Target, the flagellar protein FliT from Cohnella candidum: MIRSDVSVHDAFRRMIETSEAILELDLEEEEDAERLGALQARQVALRVHIERAWSSAYRNDPEIHALTEKAYESERQVNDRLKAARQMFSNHLSKIQVGSRMKNAYHHEYSQAEGYFFDRKK

Starting design, a 63-residue minibinder: MSLFEEFIELAEEKEELYEATGDPRVLESLDFVDMIAPALMDPDELEAYEAVREGRDPRYRRR

This is the structural model for those sequences.
Amino acid sequence: MIRSDVSVHDAFRRMIETSEAILELDLEEEEDAERLGALQARQVALRVHIERAWSSAYRNDPEIHALTEKAYESERQVNDRLKAARQMFSNHLSKIQVGSRMKNAYHHEYSQAEGYFFDRKK
Amino acid sequence: MSLFEEFIELAEEKEELYEATGDPRVLESLDFVDMIAPALMDPDELEAYEAVREGRDPRYRRR
Repeated sequence: MIRSDVSVHDAFRRMIETSEAILELDLEEEEDAERLGALQARQVALRVHIERAWSSAYRNDPEIHALTEKAYESERQVNDRLKAARQMFSNHLSKIQVGSRMKNAYHHEYSQAEGYFFDRKK
Repeated sequence: MSLFEEFIELAEEKEELYEATGDPRVLESLDFVDMIAPALMDPDELEAYEAVREGRDPRYRRR
């Protein structure tokens, strides 16, 4: 997804746009819960791209500063949304044995496998 | 509220989420927050932030 010619500025904008898409999801809807995993994978790829291209010279770029402020705010909002969603799923888990639609972090023995929840892309 | 306190709160919430889930994507997100903090904080705030993070980051505690 992330081409090597994508600028750091564009990668920031795309990451913020992806966060906004996550915030618009209805995570009680199964289709939206599956879409969340794809959006999170996109965010990881964008963050890795930014991290690899990052340099101290960007600290003096006012456009990067503005994008960084927006990125911080979107990280906070997404973090709050994911915490709320996990509380909801934790309540469901305590009521029933989960043969779940996606792998669950309760079973940390899955951490050695590639099957983290929300991370099943092709 | 100061930016230092806001960043610490966010980092703490992500540390709690990692402890609850084991999801490495949460740690990747926390690395990203640590990378952008210098762009937004003044030098005194950044020094304080880094000192707190070194004492609380689960990646450092395991070592």

The starting design meets a largely helical surface of FliT. Binder helix 1 lies along target residues Y72, E75, R76, N79 and R86. Binder helix 2 runs from target Q40 and V44, past F12, M15, R47 and I50, to W54, H65 and T68. All structures and binding effects described here are computed rather than measured, and may be mistaken. Each variant carries one replacement in the binder and is compared with the parent sequence, the best design up to that point.

## Variant 1: A39W

When A39W is introduced, predicted binding to the target is essentially unchanged. In helix 2, A39 rests against target W54 and makes a backbone hydrogen bond to H65. Tryptophan keeps the W54 contact and reaches R59 but loses that bond, while binder E13 gains a salt bridge to target K83. The site appears to accommodate a large ring without rewarding it, and alanine is retained.

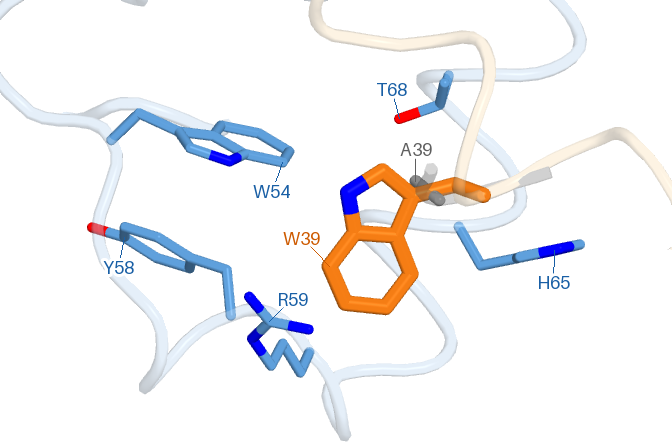
A39W near target W54, R59 and H65, with the old side chain gray, the new one orange and target residues blue, as in all close-ups. Throughout, dashed lines are the polar contacts of just the one model drawn; a bond that most other predictions lack is treated as absent in the text.

## Variant 2: L40M

Computed affinity following L40M is about the same as the parent's. L40, in helix 2, lies against target H65, T68 and E69. Methionine trades H65 for Y72, and the bridge from binder E13 to target K83 appears again. One flexible nonpolar side chain seems to serve as well as the other, so the parent stands.

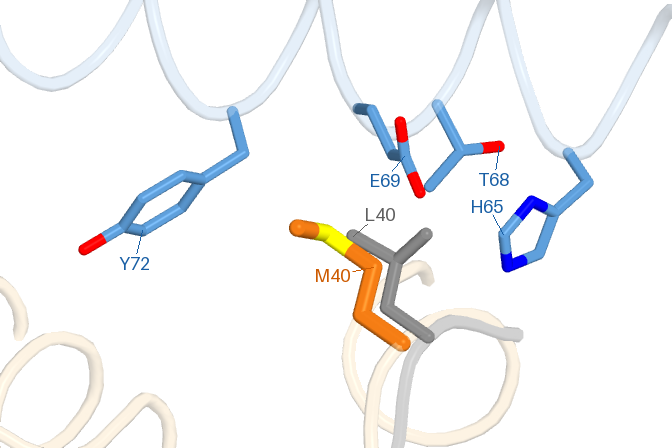
L40M with target H65, T68, E69 and Y72.

## Variant 3: P38V

Applied to this binder, P38V is predicted to be neutral. The helix 2 proline only grazes target R59, whereas valine makes a backbone hydrogen bond to it. Binder I36 also gains contact with target A71, but binder L17 leaves target R86. These small changes may cancel, and valine is not adopted.

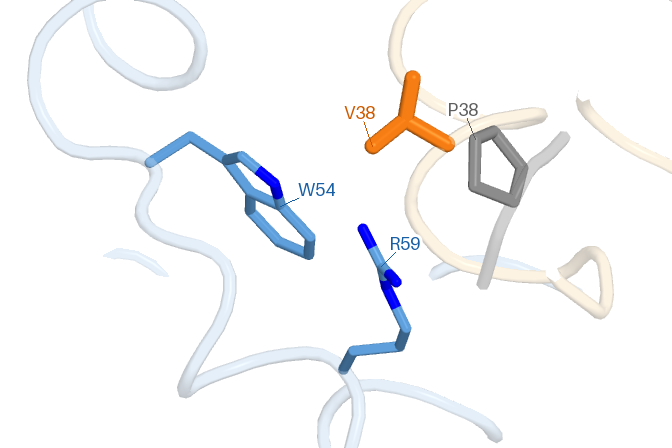
P38V with target W54 and R59.

## Variant 4: K14I

With K14I in place, modelled binding is weaker than for the parent sequence. K14, in helix 1, forms a salt bridge with target E75 and lies against N79. The variant cannot be placed reliably on the target, so its contacts are unknown. Isoleucine has no charge with which to pair with E75, a plausible reason for the decline.

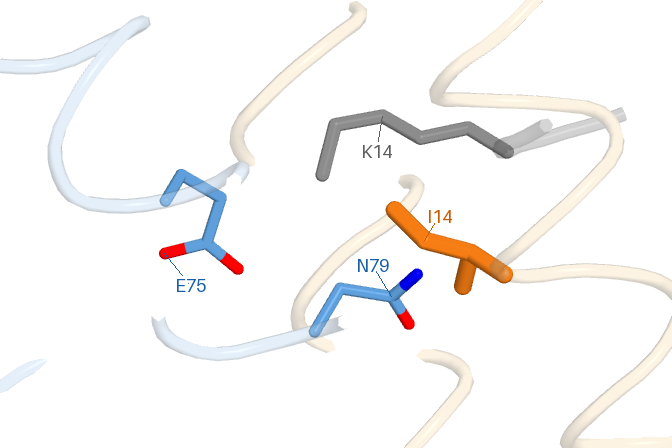
K14I with target E75 and N79.

## Variant 5: F7L

The F7L variant should bind less tightly than the parent sequence. F7 in helix 1 sits against the ring of target Y72, and with leucine the model settles on no dependable binding geometry. Since leucine is also hydrophobic, the loss may reflect how well the side chain's shape and reach suit the tyrosine.

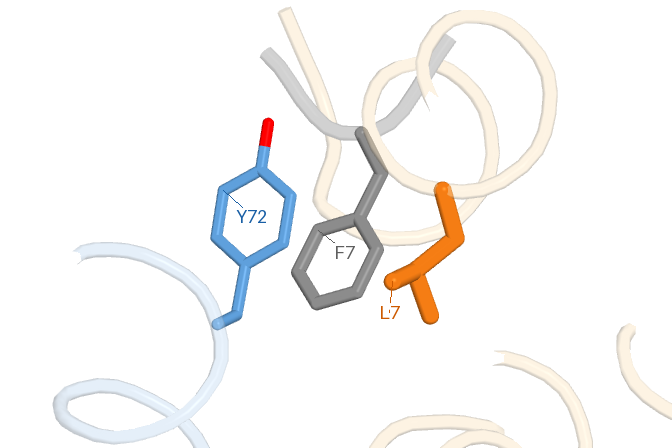
F7L beside target Y72.

## Variant 6: L10K

With L10K, the binder likely ranks far below the parent sequence. L10, in helix 1, nestles among target Y72, R76 and N79. The variant's placement is uncertain, but lysine would bring a charge into a spot filled by a nonpolar group, close to the positive R76. Losing the leucine's snug fit is a likely cost.

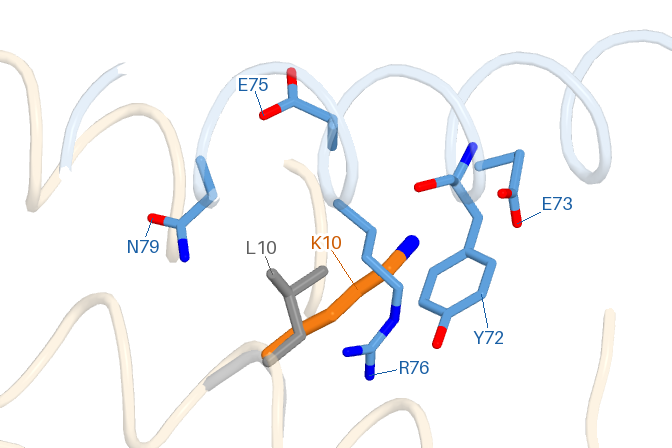
L10K laid onto the earlier design's pose, with target Y72, E75, R76 and N79.

## Variant 7: E6L

When E6L is introduced, binding is predicted to weaken. E6, in helix 1, makes backbone hydrogen bonds to target Y72 and R76, and its side chain both touches and hydrogen-bonds to Y72. No trustworthy complex emerges with leucine. Removing an acidic group near R76 may contribute, although there are no new contacts to confirm this.

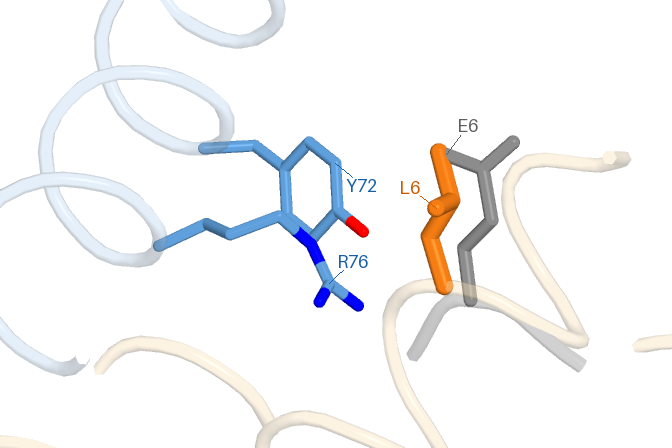
E6L laid onto the earlier design's pose, with target Y72 and R76.

## Variant 8: K14L

Predicted affinity following K14L is much lower. Like isoleucine, leucine cannot reproduce the lysine's salt bridge to target E75, and the binding mode is again unresolved. Similar trouble with two differently branched side chains suggests that the missing charged tip matters more than shape.

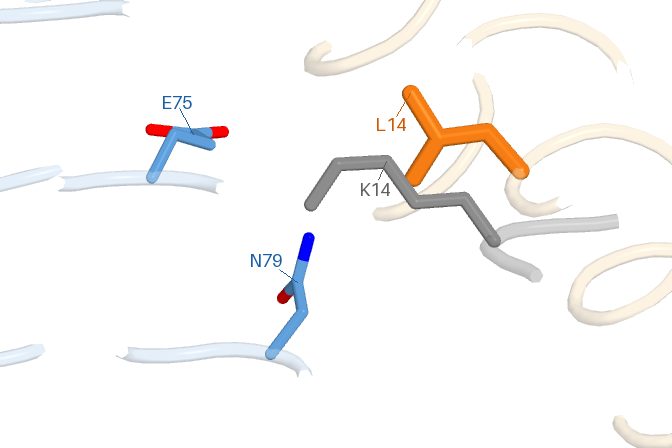
K14L with target E75 and N79.

## Variant 9: I36Q

Applied to this binder, I36Q is predicted to be strongly detrimental. I36, in helix 2, presses against target T68 and Y72, and the glutamine variant finds no well-defined position on the target. An amide is probably a poor substitute for a branched hydrocarbon against the threonine methyl group and tyrosine ring.

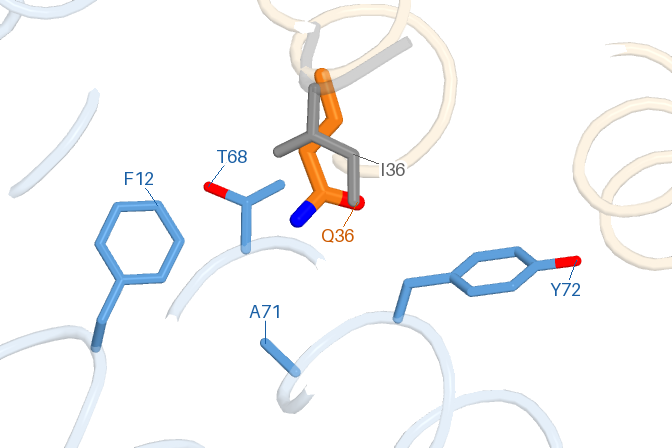
I36Q with target F12, T68, A71 and Y72.

## Variant 10: L10D

With L10D in place, computed binding is weaker than for the parent sequence. Aspartate could in principle pair with target R76, but no reliable structure is obtained. As both charges fare worse than leucine, the position probably depends on nonpolar contact with target Y72 and the stems of R76 and N79. The starting design is still the parent.

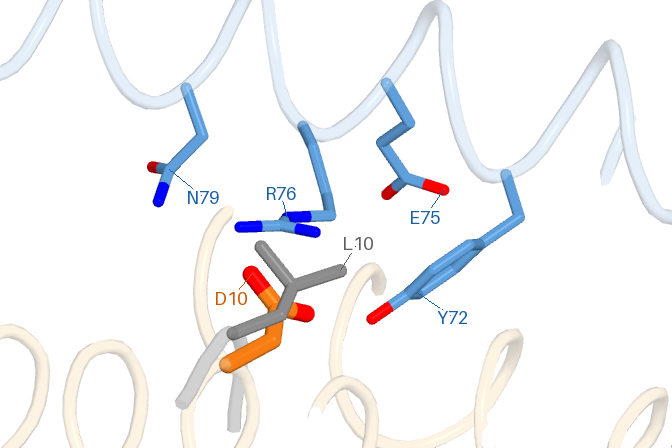
L10D with target Y72, E75, R76 and N79.

## Variant 11: F32Q

The F32Q variant should bind more tightly than the parent sequence. F32, in helix 2, contacts target F12, M15, R47 and I50. Glutamine lies against M15, Q43, R47 and E75 and hydrogen-bonds to R47 and E75. An amide can both accept and donate hydrogen bonds, which may suit this partly charged pocket better than a phenyl ring does.

The binder also shifts, so the benefit may not be wholly local. Binder E13 bridges to target K83 and moves away from the like-charged D80, while binder T21 and D23 reach target F89. T21 leaves target R86, and binder E6 loses its backbone bond to Y72. F32Q is carried forward.

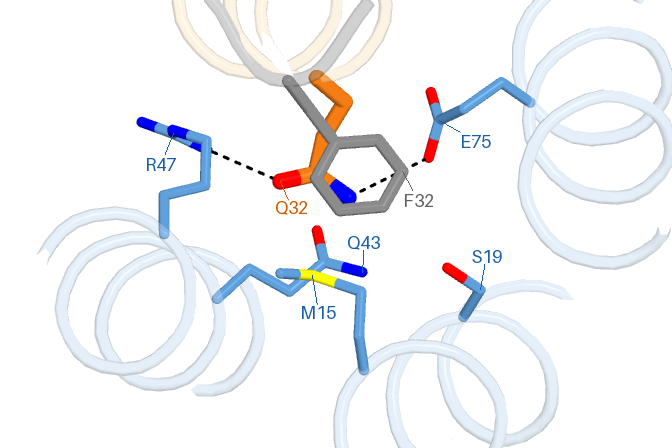
F32Q with target M15, Q43, R47 and E75, the old binder laid onto the new pose.

## Variant 12: K14I

With K14I, now added to F32Q, the binder likely ranks far below the parent sequence. The lysine's salt bridge to target E75 and contact with N79 again give way to an ill-defined complex. Although binder Q32 also bonds to E75 in this parent, it apparently cannot stand in for the positive charge.

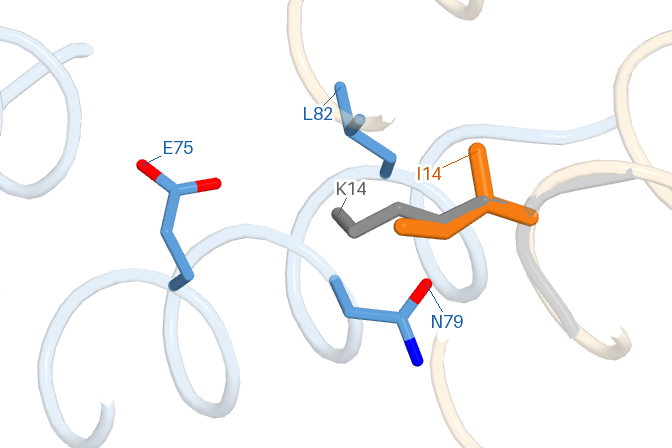
K14I laid onto the earlier design's pose, with target E75, N79 and L82.

## Variant 13: F7W

When F7W is introduced, modelled binding is weakened. Despite its larger ring system, tryptophan makes only marginal contact with target Y72, and the binder moves. Binder T21 gains target R86 and I36 gains M15, but binder D31 loses a salt bridge to target R47 and A39 leaves T68. Aromatic character alone seems insufficient here, and F7 stays.

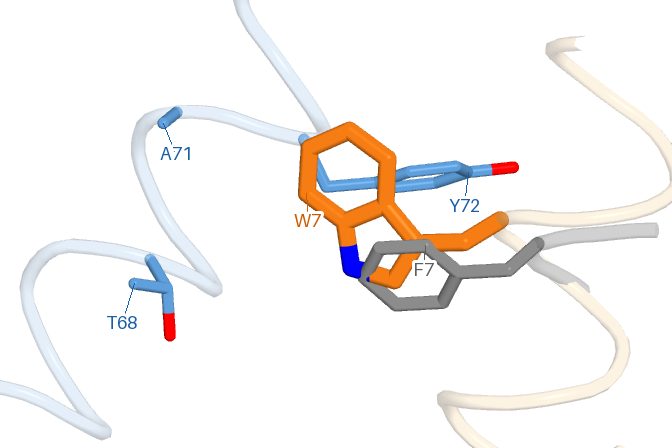
F7W with target T68, A71 and Y72.

## Variant 14: P38E

Binding affinity following P38E is predicted to be higher. In this parent, position 38 already makes a backbone hydrogen bond to target R59, and glutamate keeps it. Binder K14 gains contact with target E75, while D31 loses its bridge to target R47 and Q32 its packing against Q43 and R47.

These contacts do not readily explain the gain. A negative charge near R59 may help, though no salt bridge is seen, and the neutral valine result on the earlier parent suggests that removing proline is not enough. The parent becomes F32Q/P38E.

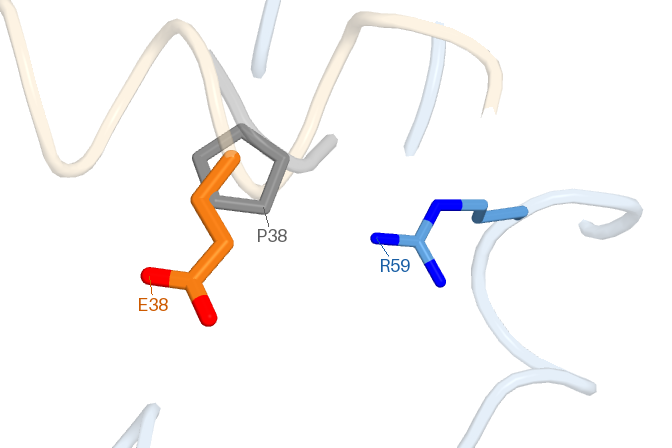
P38E beside target R59.

## Variant 15: D23T

Applied to this binder, D23T is predicted to be highly unfavorable. D23 sits in the loop between helices 1 and 2 and touches target F89. Threonine meets Y116 instead as the binder repositions. Binder E28 gains target V44 and D31 regains its bridge to R47, but binder L17 loses target L82 and K83, and T21 loses F89. Aspartate often caps the start of a helix, so it may help orient this end of the binder. It is retained.

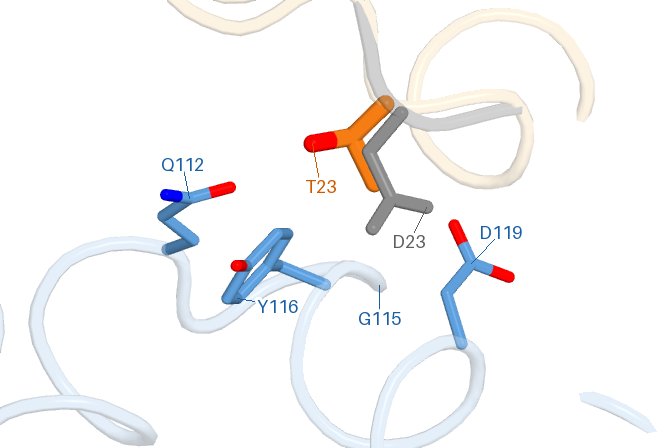
D23T with target Q112, G115, Y116 and D119, the old binder laid onto the new pose.

## Variant 16: L10Q

With L10Q in place, predicted binding is much weaker than for the parent sequence. Glutamine keeps target N79 and touches E75 but gives up Y72 and R76. In the shifted complex, binder K14 no longer packs against target E75, nor binder R25 against target F89. Even an uncharged polar group fares poorly, supporting the inference that this position needs a hydrophobic side chain.

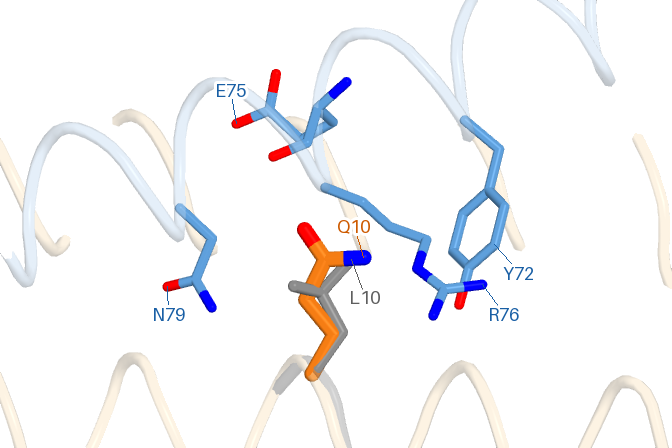
L10Q with target Y72, E75, R76 and N79.

## Variant 17: R25F

The R25F variant should bind more tightly than the parent sequence. R25, early in helix 2, contacts target L36, Q40 and F89, and hydrogen-bonds to Q40 and the backbone of A33. Phenylalanine instead lies across Q40, A41 and V44, a largely nonpolar patch that plausibly suits a flat ring.

The accompanying shift may also contribute. Binder E13 gains a salt bridge to target R76, E28 meets V44 and D31 meets R47, while binder E6 loses its side-chain bond to target Y72 and L17 leaves L82 and K83. The parent becomes R25F/F32Q/P38E.

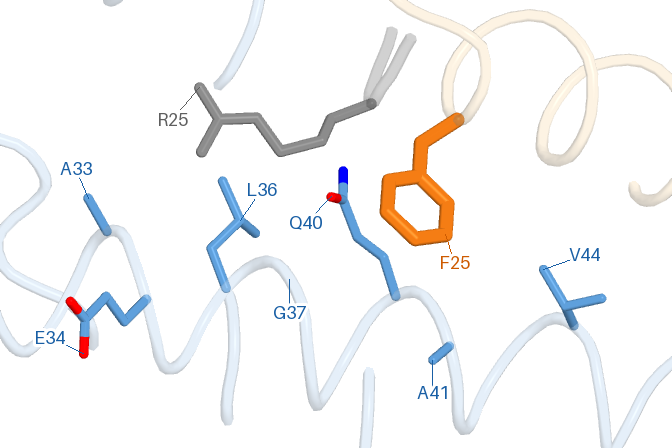
R25F with target A33, L36, Q40, A41 and V44.

## Variant 18: E6S

With E6S, the binder likely ranks below the parent sequence. Serine preserves the backbone hydrogen bonds to target Y72 and R76 and adds a side-chain bond to Y72, so the contacts do not account for the decline. Serine and leucine both remove a negative charge near R76, which may be the common cause. E6 is kept.

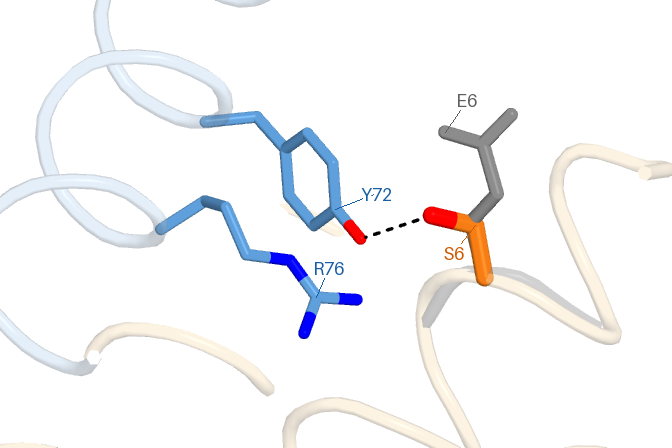
E6S with target Y72 and R76.

## Variant 19: F7M

When F7M is introduced, computed binding is essentially unchanged. Methionine lies against target Y72 as phenylalanine does. The binder shifts, bringing its L3 onto target Y72 and I36 onto T68, and E6 exchanges its backbone bond to Y72 for a side-chain one. A flexible chain may adapt to the tyrosine more easily than leucine or tryptophan, although those were tested on earlier parents. F7M is not carried forward.

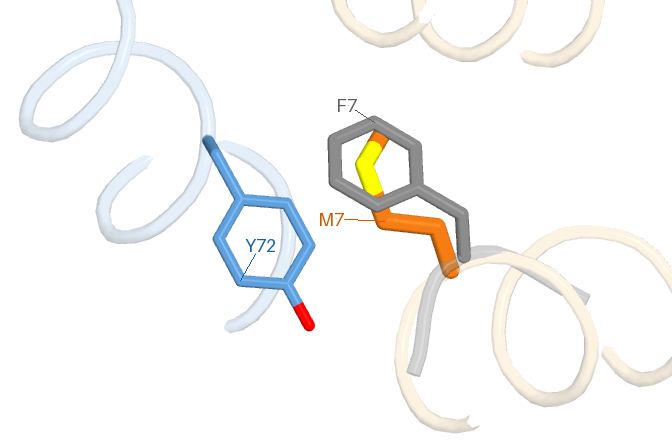
F7M beside target Y72.

## Final design and target preferences

The best design overall is R25F/F32Q/P38E: MSLFEEFIELAEEKEELYEATGDPFVLESLDQVDMIAEALMDPDELEAYEAVREGRDPRYRRR

It is predicted to bind far better than the starting design, and its interface is modelled with confidence.

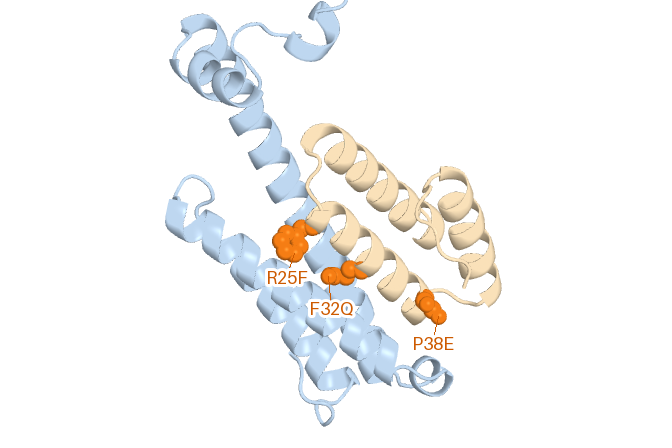
The whole final complex, with the target pale blue, the binder pale orange and side chains that differ from the start as orange spheres.

The predictions favor nonpolar side chains around target Y72: leucine at binder position 10, isoleucine at 36, and phenylalanine or methionine at 7. Beside this cluster they favor polar partners for target E75, namely lysine at 14 and glutamine at 32. Binder E13 pairs with target R76 and K83, and binder M35 covers target F12, M15 and I50, although neither position was varied.

Toward the edges, the predictions favor phenylalanine at 25 over target A41 and V44, glutamate at 38 near target R59, and retention of binder E6 and D23. Positions 39 and 40 tolerate the nonpolar replacements tried, without predicted gain. The changes to avoid are polar or charged residues at 10, glutamine at 36, aliphatic residues at 14, leucine or tryptophan at 7, leucine or serine at 6, and threonine at 23.